Client: The target is a PH domain-containing protein from Bacillales.

Target sequence: MRVIAEQPYVKVERYIALTGKHYIEDDRTLYLCTDRILSKYHEFPLEIVWDVSYRRVGPRGGLLYLHTKKGVNVYTVKESPEQFIEAFRNVK

Starting nanobody, numbered sequentially along the chain: DVQLQASGGGSVQAGGSLRLSCVASQNIRLFPHLGWYRQVPGSQRERVALIILGRDLLAGSVEGRFTISRDNAKNSIYLQMNNLKPEDSAVYYCRAEGKRSYWGQGTQVTVSS

Predicted starting complex, target first:
């Protein structure tokens, strides 16, 4: 299958050490393909993805929402996903 | 640690073919993401062909010309490159990604017109 668009996102991972709680960012990518969206560990057939939306939070970043039959998946993005959303609309 | 050994690069004329191989030191079934990337000096590494969650993903520029595959018994992934073009010239790197990413050392592909 062909990759139509890509959207970088981050996953904030929490771990506990002797000095308390700590956070690291894991850089990941959403892939829009001809028939699905792929994240690092999950896939979403396009027939179950009803919409992709975005809410700006702060000056540069925001939250990308993947609205699916089974619920909403939220992804933290550092740059606007307008091109990814437009690509999704063109494939849907 | 996972060791990845890439091979199969070389020089070829436009229209030719090459097959790249990447041998892993661990069971490649453990990695949800496997693939090939390429880099031209002065540019970022770009995705060429991936296996993500058991699915083959190809960059649009190589669709129909390149094929990615794997052989779990040999802990290897392959990139078959057909109808090569001068713009395919790059260092090709294999990658295995689980919680961390592991990269091969690269193999040079040079396509002359």
């Amino acid at each position: 299958m062909r990759v139509i668009a890509e959207q970088p996102y981050v996953k904030v991972e929490r771990y506990i050490a002797l000095t308390g709680k700590h956070y690291i960012e894991d850089d990941r990518t959403l892939y829009l393909c001809t028939d699905r969206i792929l994240s690092k560990y999950h896939e979403f057939p396009l027939e179950i993805v009803w919409d992709v939306s975005y809410r700006r939070v702060g000056p540069r970043g925001g939250l990308l929402y993947l609205h699916t039959k089974k619920g909403v998946n939220v992804y933290t993005v550092k740059e606007s996903p307008e091109q990814f959303i437009e690509a999704f609309r063109n494939v849907k | 640690d996972v060791q990845l050994q890439a091979s199969g690069g070389g020089s070829v004329q436009a229209g030719g073919s090459l097959r790249l191989s990447c041998v892993a030191s661990q069971n490649i079934r453990l990695f949800p993401h496997l693939g090939w990337y390429r880099q031209v000096p002065g540019s970022q590494r770009e995705r060429v062909a991936l296996i993500i969650l058991g699915r083959d993903l190809l960059a649009g520029s190589v669709e129909g010309r390149f094929t990615i595959s794997r052989d779990n018994a040999k802990n290897s992934i392959y990139l078959q490159m057909n109808n090569l073009k001068p713009e395919d010239s790059a260092v090709y790197y294999c990658r295995a990604e689980g919680k961390r990413s592991y990269w091969g050392q690269g193999t040079q592909v040079t396509v002359s017109s």

Consultant: All the structures and outcomes here are computed predictions about the interface, not measurements.

Client: The first step is R55S. In the binder's CDR2 loop, Arg55 lies against target Met1 and Arg36 and forms a salt bridge with Glu43. What happens?

Consultant: It scores below the starting design, which remains the current lead. The variant cannot be placed reliably on the target, so its contacts are unknown. Serine is probably too short to reach the partners that arginine touches.

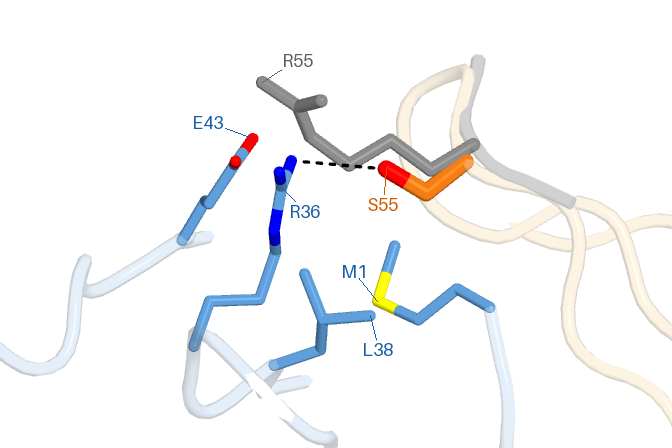
R55S beside target Met1, Arg36, Leu38 and Glu43, with the old side chain gray, the new one orange and target residues blue. In every panel, a dashed line is a polar contact in that particular model; the discussion ignores those that don't recur across predictions.

Client: Binder Arg55 does sit near a like charge, target Arg36. What about R55D?

Consultant: Computed binding goes down sharply, again without a dependable structure. Aspartate is short too, and may turn the attraction to target Glu43 into repulsion.

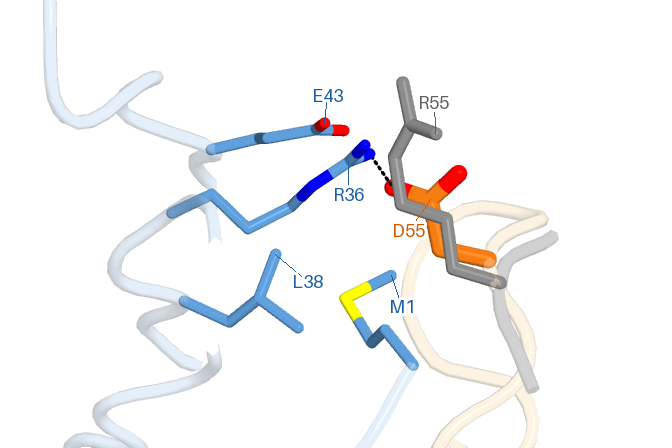
R55D with target Met1, Arg36, Leu38 and Glu43.

Client: And P32Y/R55W? That replaces the same arginine along with CDR1 Pro32, which touches target Tyr41.

Consultant: The pair is predicted to be harmless but no gain, so the lead stays. Binder Tyr32 still meets target Tyr41, while Trp55 covers target Met1, Arg36, Leu38 and Glu43, hydrogen bonding to the glutamate. A broad ring may make up for the lost salt bridge, though the swaps could also offset each other.

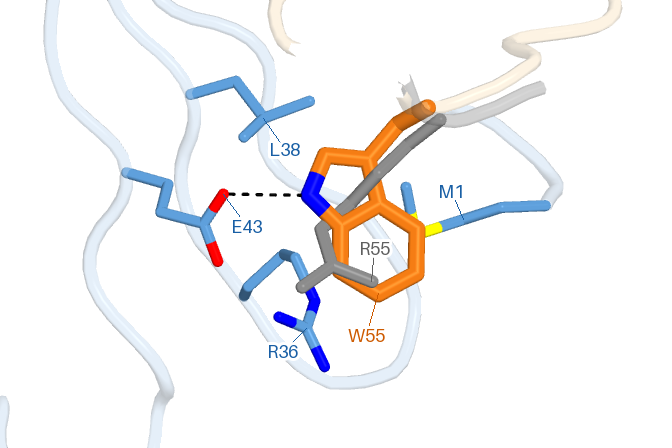
R55W among target Met1, Arg36, Leu38 and Glu43.

Client: Next is L58Y. The main chain of CDR2 Leu58 hydrogen bonds to the main chain of target Met1 and Val3.

Consultant: The calculation favors it, and it becomes the current lead. Tyr58 makes the same backbone bonds, so the contacts don't explain the gain. Tyrosine may suit the extended, strand-like shape that such pairing needs.

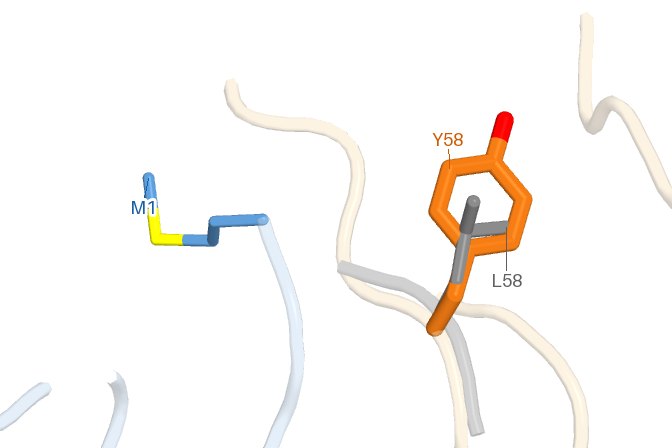
L58Y next to target Met1.

Client: How about L53T/R55W? CDR2 Leu53 rests on target Tyr41 and His42, and binder Arg55 still pairs with target Glu43.

Consultant: This scores below the current lead and is dropped. No trustworthy arrangement emerges. Since Trp55 is tolerated in the earlier pair, suspicion falls on the shorter, more polar Thr53, but this step doesn't isolate it.

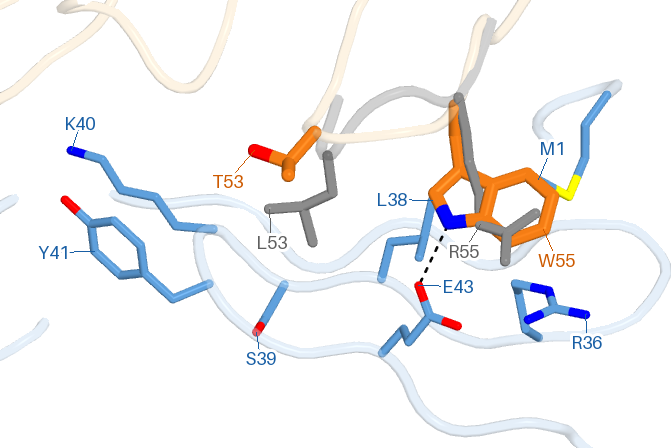
L53T/R55W with target Met1, Arg36, Leu38, Ser39, Lys40, Tyr41 and Glu43.

Client: What does Y58K/E97R do? Binder Tyr58 has those backbone bonds, and Glu97 in CDR3 forms a salt bridge with target Lys40.

Consultant: It is strongly disfavored by the calculation, and the binder's placement becomes uncertain. Arginine would put a positive charge where target Lys40 had an acidic partner, a plausible source of repulsion. The binder's new Lys58 may contribute as well.

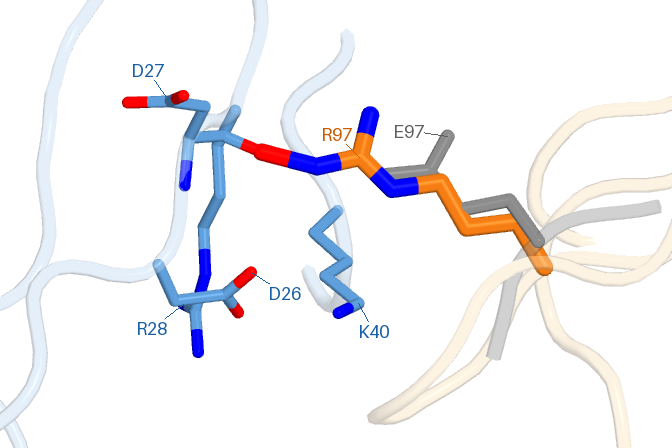
E97R with target Asp26, Asp27, Arg28 and Lys40.

Client: Now H33W, in CDR1. His33 leans on target Lys40 and hydrogen bonds to its backbone.

Consultant: The modelled interface deteriorates, so histidine stays. Trp33 touches target Tyr31 instead and gives up both interactions with Lys40. Its double ring may be too large to sit where histidine does.

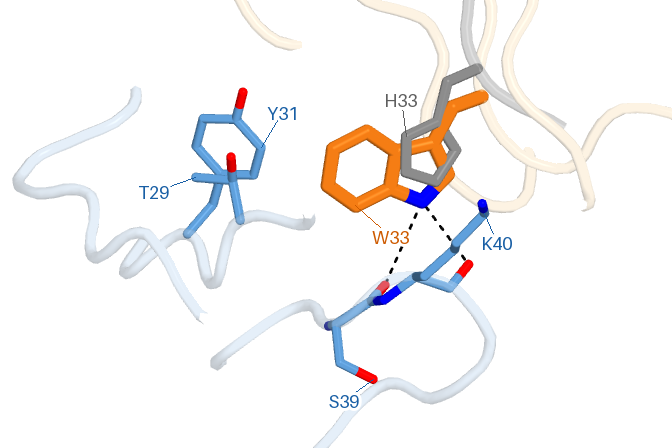
H33W near target Thr29, Tyr31, Ser39 and Lys40.

Client: And P32A? In the current lead, binder Pro32 only grazes target Tyr41.

Consultant: That swap is predicted to be helpful and is carried forward. Ala32 brushes target Lys40 as well as Tyr41. Such faint contacts explain little, so the benefit may come from freeing the loop of proline's backbone constraint.

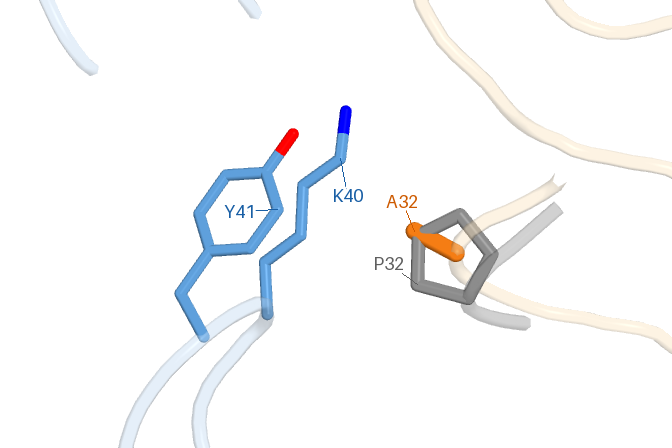
P32A beside target Lys40 and Tyr41.

Client: Then L53N/L57G, both in CDR2. Leu53 contacts target Tyr41 and His42, while Leu57 nestles among target Met1, Val3, Tyr31, Cys33 and Leu38.

Consultant: Computed binding goes down, and both leucines stay. Asn53 hydrogen bonds to the backbone of target Ser39 and Lys40, while Gly57 hardly reaches Met1 and Val3. The binder shifts: its Tyr37 gains a hydrogen bond to target Glu6, and its His33 loses the one to Lys40. The new polar contacts probably cannot repay the lost hydrophobic packing.

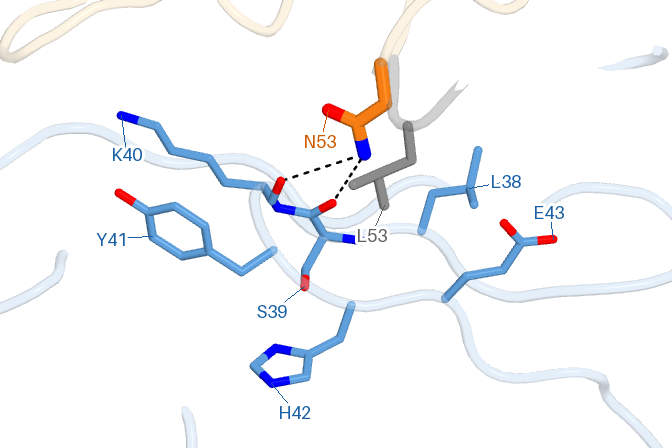
L53N with target Leu38, Ser39, Lys40, Tyr41, His42 and Glu43.

Client: What about L53P/Y58P? It changes the binder leucine on target Tyr41 and His42, and the tyrosine paired with target Met1 and Val3.

Consultant: It scores far below the current lead, with no reliable structure to inspect. Proline lacks a backbone amide hydrogen, so at position 58 it would likely disrupt that pairing. Either proline could also distort CDR2.

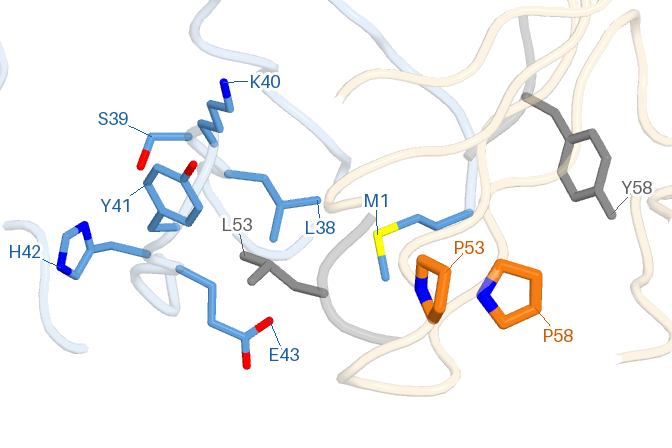
L53P/Y58P laid onto the earlier design's pose, with target Met1 and Leu38 through Glu43.

Client: Next, L53F/L57I. Binder Leu53 faces target Tyr41 and His42, and Leu57 fills the hydrophobic patch around target Tyr31.

Consultant: The calculation disfavors the pair. Phe53 adds target Lys40 to its neighbors, and Ile57 keeps all of leucine's partners, so lost contacts aren't the explanation. The shape of the ring, or isoleucine's branch near the backbone, may fit less comfortably.

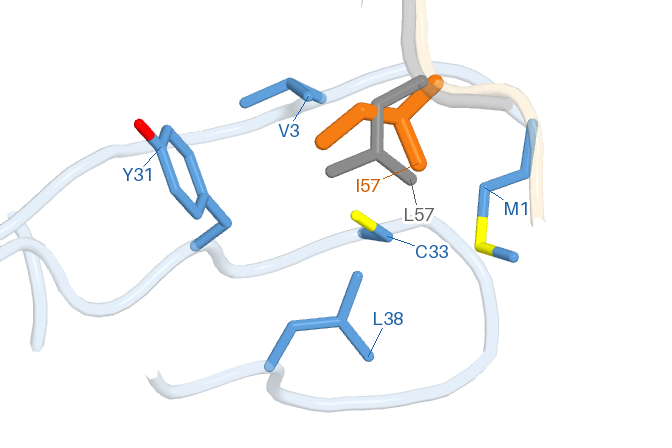
L57I among target Met1, Val3, Tyr31, Cys33 and Leu38.

Client: And Y58R alone, where the binder's backbone pairs with target Met1 and Val3?

Consultant: It is predicted to be very harmful, and where the variant sits is unclear. The side chain evidently matters even though the contacts here run through the backbone. Positive charge may be unwelcome near target Arg2, which would also fit the result for Y58K/E97R.

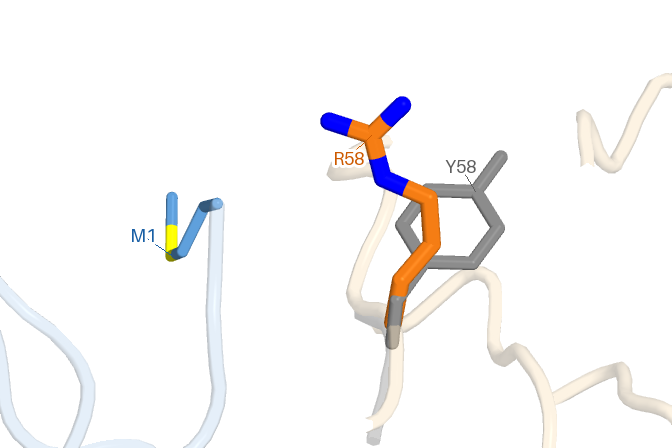
Y58R next to target Met1.

Client: How does R55Y/E97D fare? Binder Arg55 pairs with target Glu43 while close to Arg36, and binder Glu97 pairs with target Lys40.

Consultant: The modelled interface improves, making this the current lead. Tyr55 lies across target Met1, Arg36, Leu38 and Glu43, hydrogen bonding to both Arg36 and Glu43. Binder Asp97 keeps the salt bridge, and Leu53 now reaches target Glu43 too. A neutral ring with a hydroxyl plausibly serves both charges without arginine's repulsion, though the credit can't be divided between the swaps.

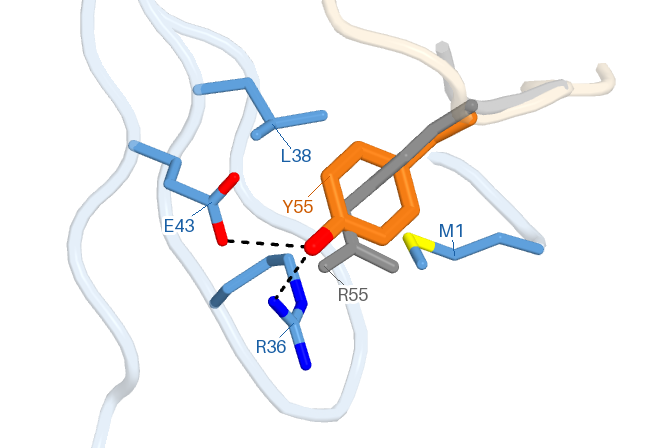
R55Y among target Met1, Arg36, Leu38 and Glu43.

Client: Now H33F/D56N. Binder His33 touches target Lys40 and bonds to its backbone, and CDR2 Asp56 shares a main-chain hydrogen bond with target Met1.

Consultant: Computed binding goes up, and both swaps join the lead. Phe33 stays against target Lys40 without the hydrogen bond, and Asn56 keeps its bond to Met1. Binder Ile52 loses touch with target Leu38, and Leu53 with Glu43, so the contacts don't account for the gain. Phenylalanine may fit where tryptophan is too bulky, or removing the charge at 56 may help.

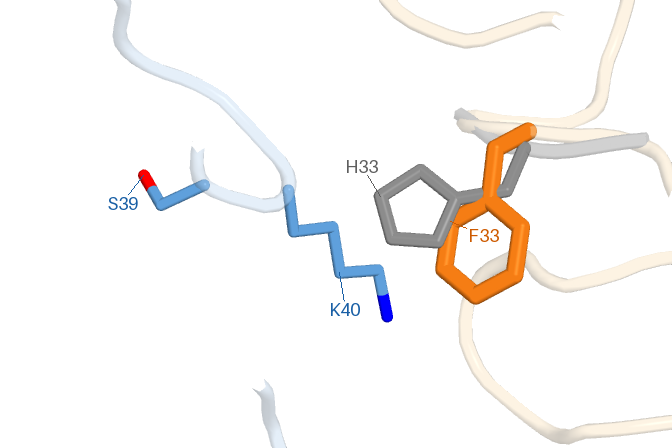
H33F beside target Ser39 and Lys40.

Client: What about L53F by itself? Binder Leu53 still sits on target Tyr41 and His42.

Consultant: It scores below the current lead. Phe53 again touches target Lys40, Tyr41 and His42, but neighboring binder Ile52 comes away from target Tyr31. The larger ring may gain its extra contact by nudging the loop out of place.

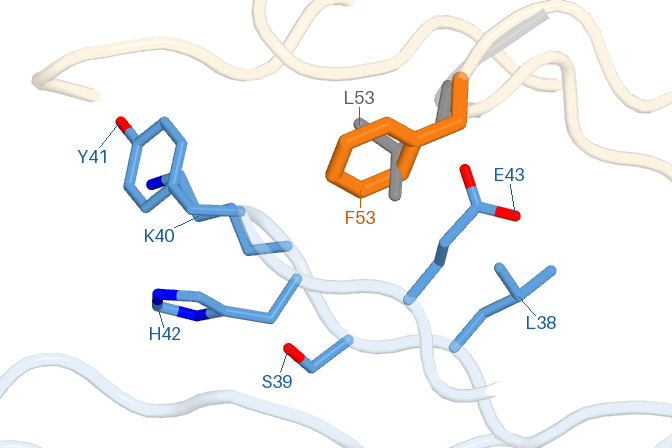
L53F with target Leu38, Ser39, Lys40, Tyr41, His42 and Glu43.

Client: And L50Y? Leu50, in CDR2, presses against target Tyr31.

Consultant: That swap is predicted to be harmful and isn't kept. Tyr50 holds on to target Tyr31, but its neighbors rearrange. Binder Ile52 and Leu53 gain contact with the target loop around Lys40, while binder Leu57 loses target Tyr31 and Cys33, and framework Arg47 loses target Val3. The added bulk seems to pry the binder off the hydrophobic patch.

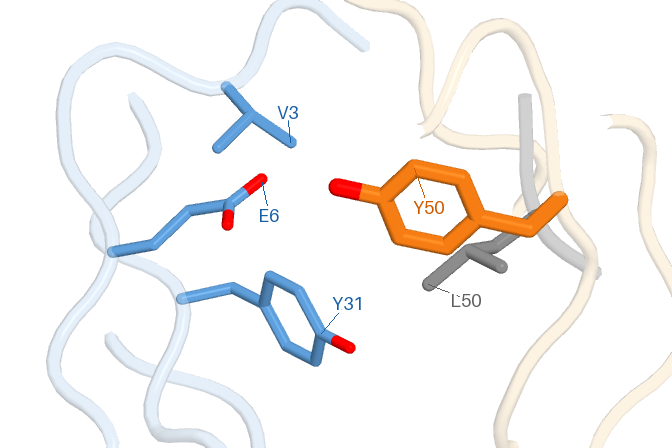
L50Y near target Val3, Glu6 and Tyr31.

Client: Next is L53W, again replacing the binder leucine on target Tyr41 and His42.

Consultant: The modelled interface deteriorates badly. Trp53 hydrogen bonds to the backbone of target Ser39 and Lys40 and lies against Lys40 and Tyr41, but leaves His42. Binder Ala32 also loses target Lys40 and Tyr41, which suggests that tryptophan crowds that part of CDR1 away.

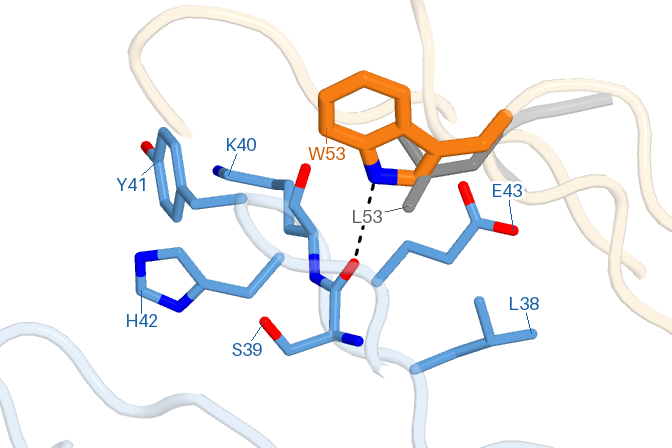
L53W with target Leu38, Ser39, Lys40, Tyr41, His42 and Glu43.

Client: What does A32L do? In the current lead, binder Ala32 is tucked against target Lys40 and Tyr41.

Consultant: Computed binding drops steeply. Leu32 only skims those residues, while binder Leu53 picks up target Lys40. Leucine's branched shape may fit poorly here. Size alone is a doubtful explanation, since tyrosine is tolerated in P32Y/R55W, albeit in an earlier design.

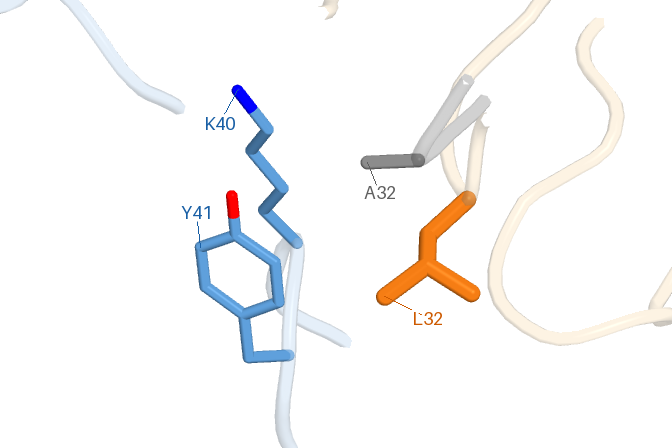
A32L beside target Lys40 and Tyr41.

Client: And I52H/Y55R? CDR2 Ile52 touches target Tyr31, and binder Tyr55 hydrogen bonds to target Arg36 and Glu43 while covering Met1 and Leu38.

Consultant: The calculation heavily disfavors it. His52 trades target Tyr31 for Leu38 and bonds to the backbone of Ser39 and Lys40. Arg55 regains the salt bridge with target Glu43, but also the like charge of Arg36. Binder Phe33 gains target Tyr31, whereas Leu57 loses it and Leu53 loses target Tyr41. Disturbed packing and renewed repulsion may both contribute.

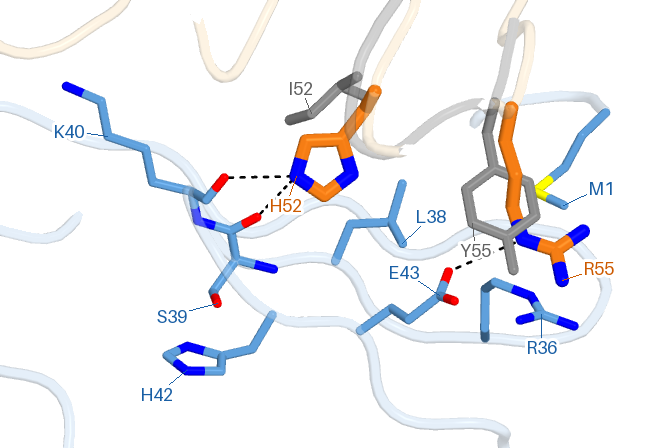
I52H/Y55R with target Met1, Arg36, Leu38, Ser39, Lys40, His42 and Glu43.

Client: Which design comes out best overall?

Consultant: The one carrying P32A/H33F/R55Y/D56N/L58Y/E97D. It scores far above the start, and its interface is predicted with confidence.

Its sequence: DVQLQASGGGSVQAGGSLRLSCVASQNIRLFAFLGWYRQVPGSQRERVALIILGYNLYAGSVEGRFTISRDNAKNSIYLQMNNLKPEDSAVYYCRADGKRSYWGQGTQVTVSS

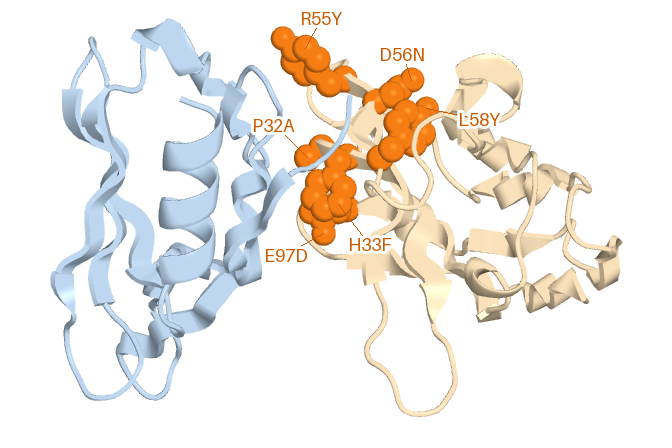
The whole final complex, with the target pale blue, the binder pale orange and the side chains that differ from the start as orange spheres.

Client: So what does this target want from a binder?

Consultant: The predictions favor an interface carried largely by CDR2. Aliphatic side chains at binder positions 50, 52 and 57 gather on target Tyr31, with Leu57 covering the surrounding hydrophobic patch. Leucine at 53 suits target Tyr41 and His42, and every variant replacing it scores lower. Binder positions 56 and 58 pair with the backbone at the start of the target chain, and tyrosine is favored at 58.

Around that core, the calculation favors alanine at binder position 32. It also favors Tyr55 between target Arg36 and Glu43, and Phe33 and an acidic residue at 97 beside target Lys40, though that evidence comes from paired swaps. Framework Arg47 and Glu63 form modelled salt bridges with target Glu6 and Arg2, respectively, but no step tests them.

The predictions argue against serine or aspartate at binder position 55, arginine at 58, leucine at 32, tryptophan at 33 and aromatic rings at 50 or 53. Less directly, they warn against proline at 53 or 58, glycine at 57 and a positive charge at 97. Extra contacts tend not to pay when they disturb the hydrophobic packing already in place.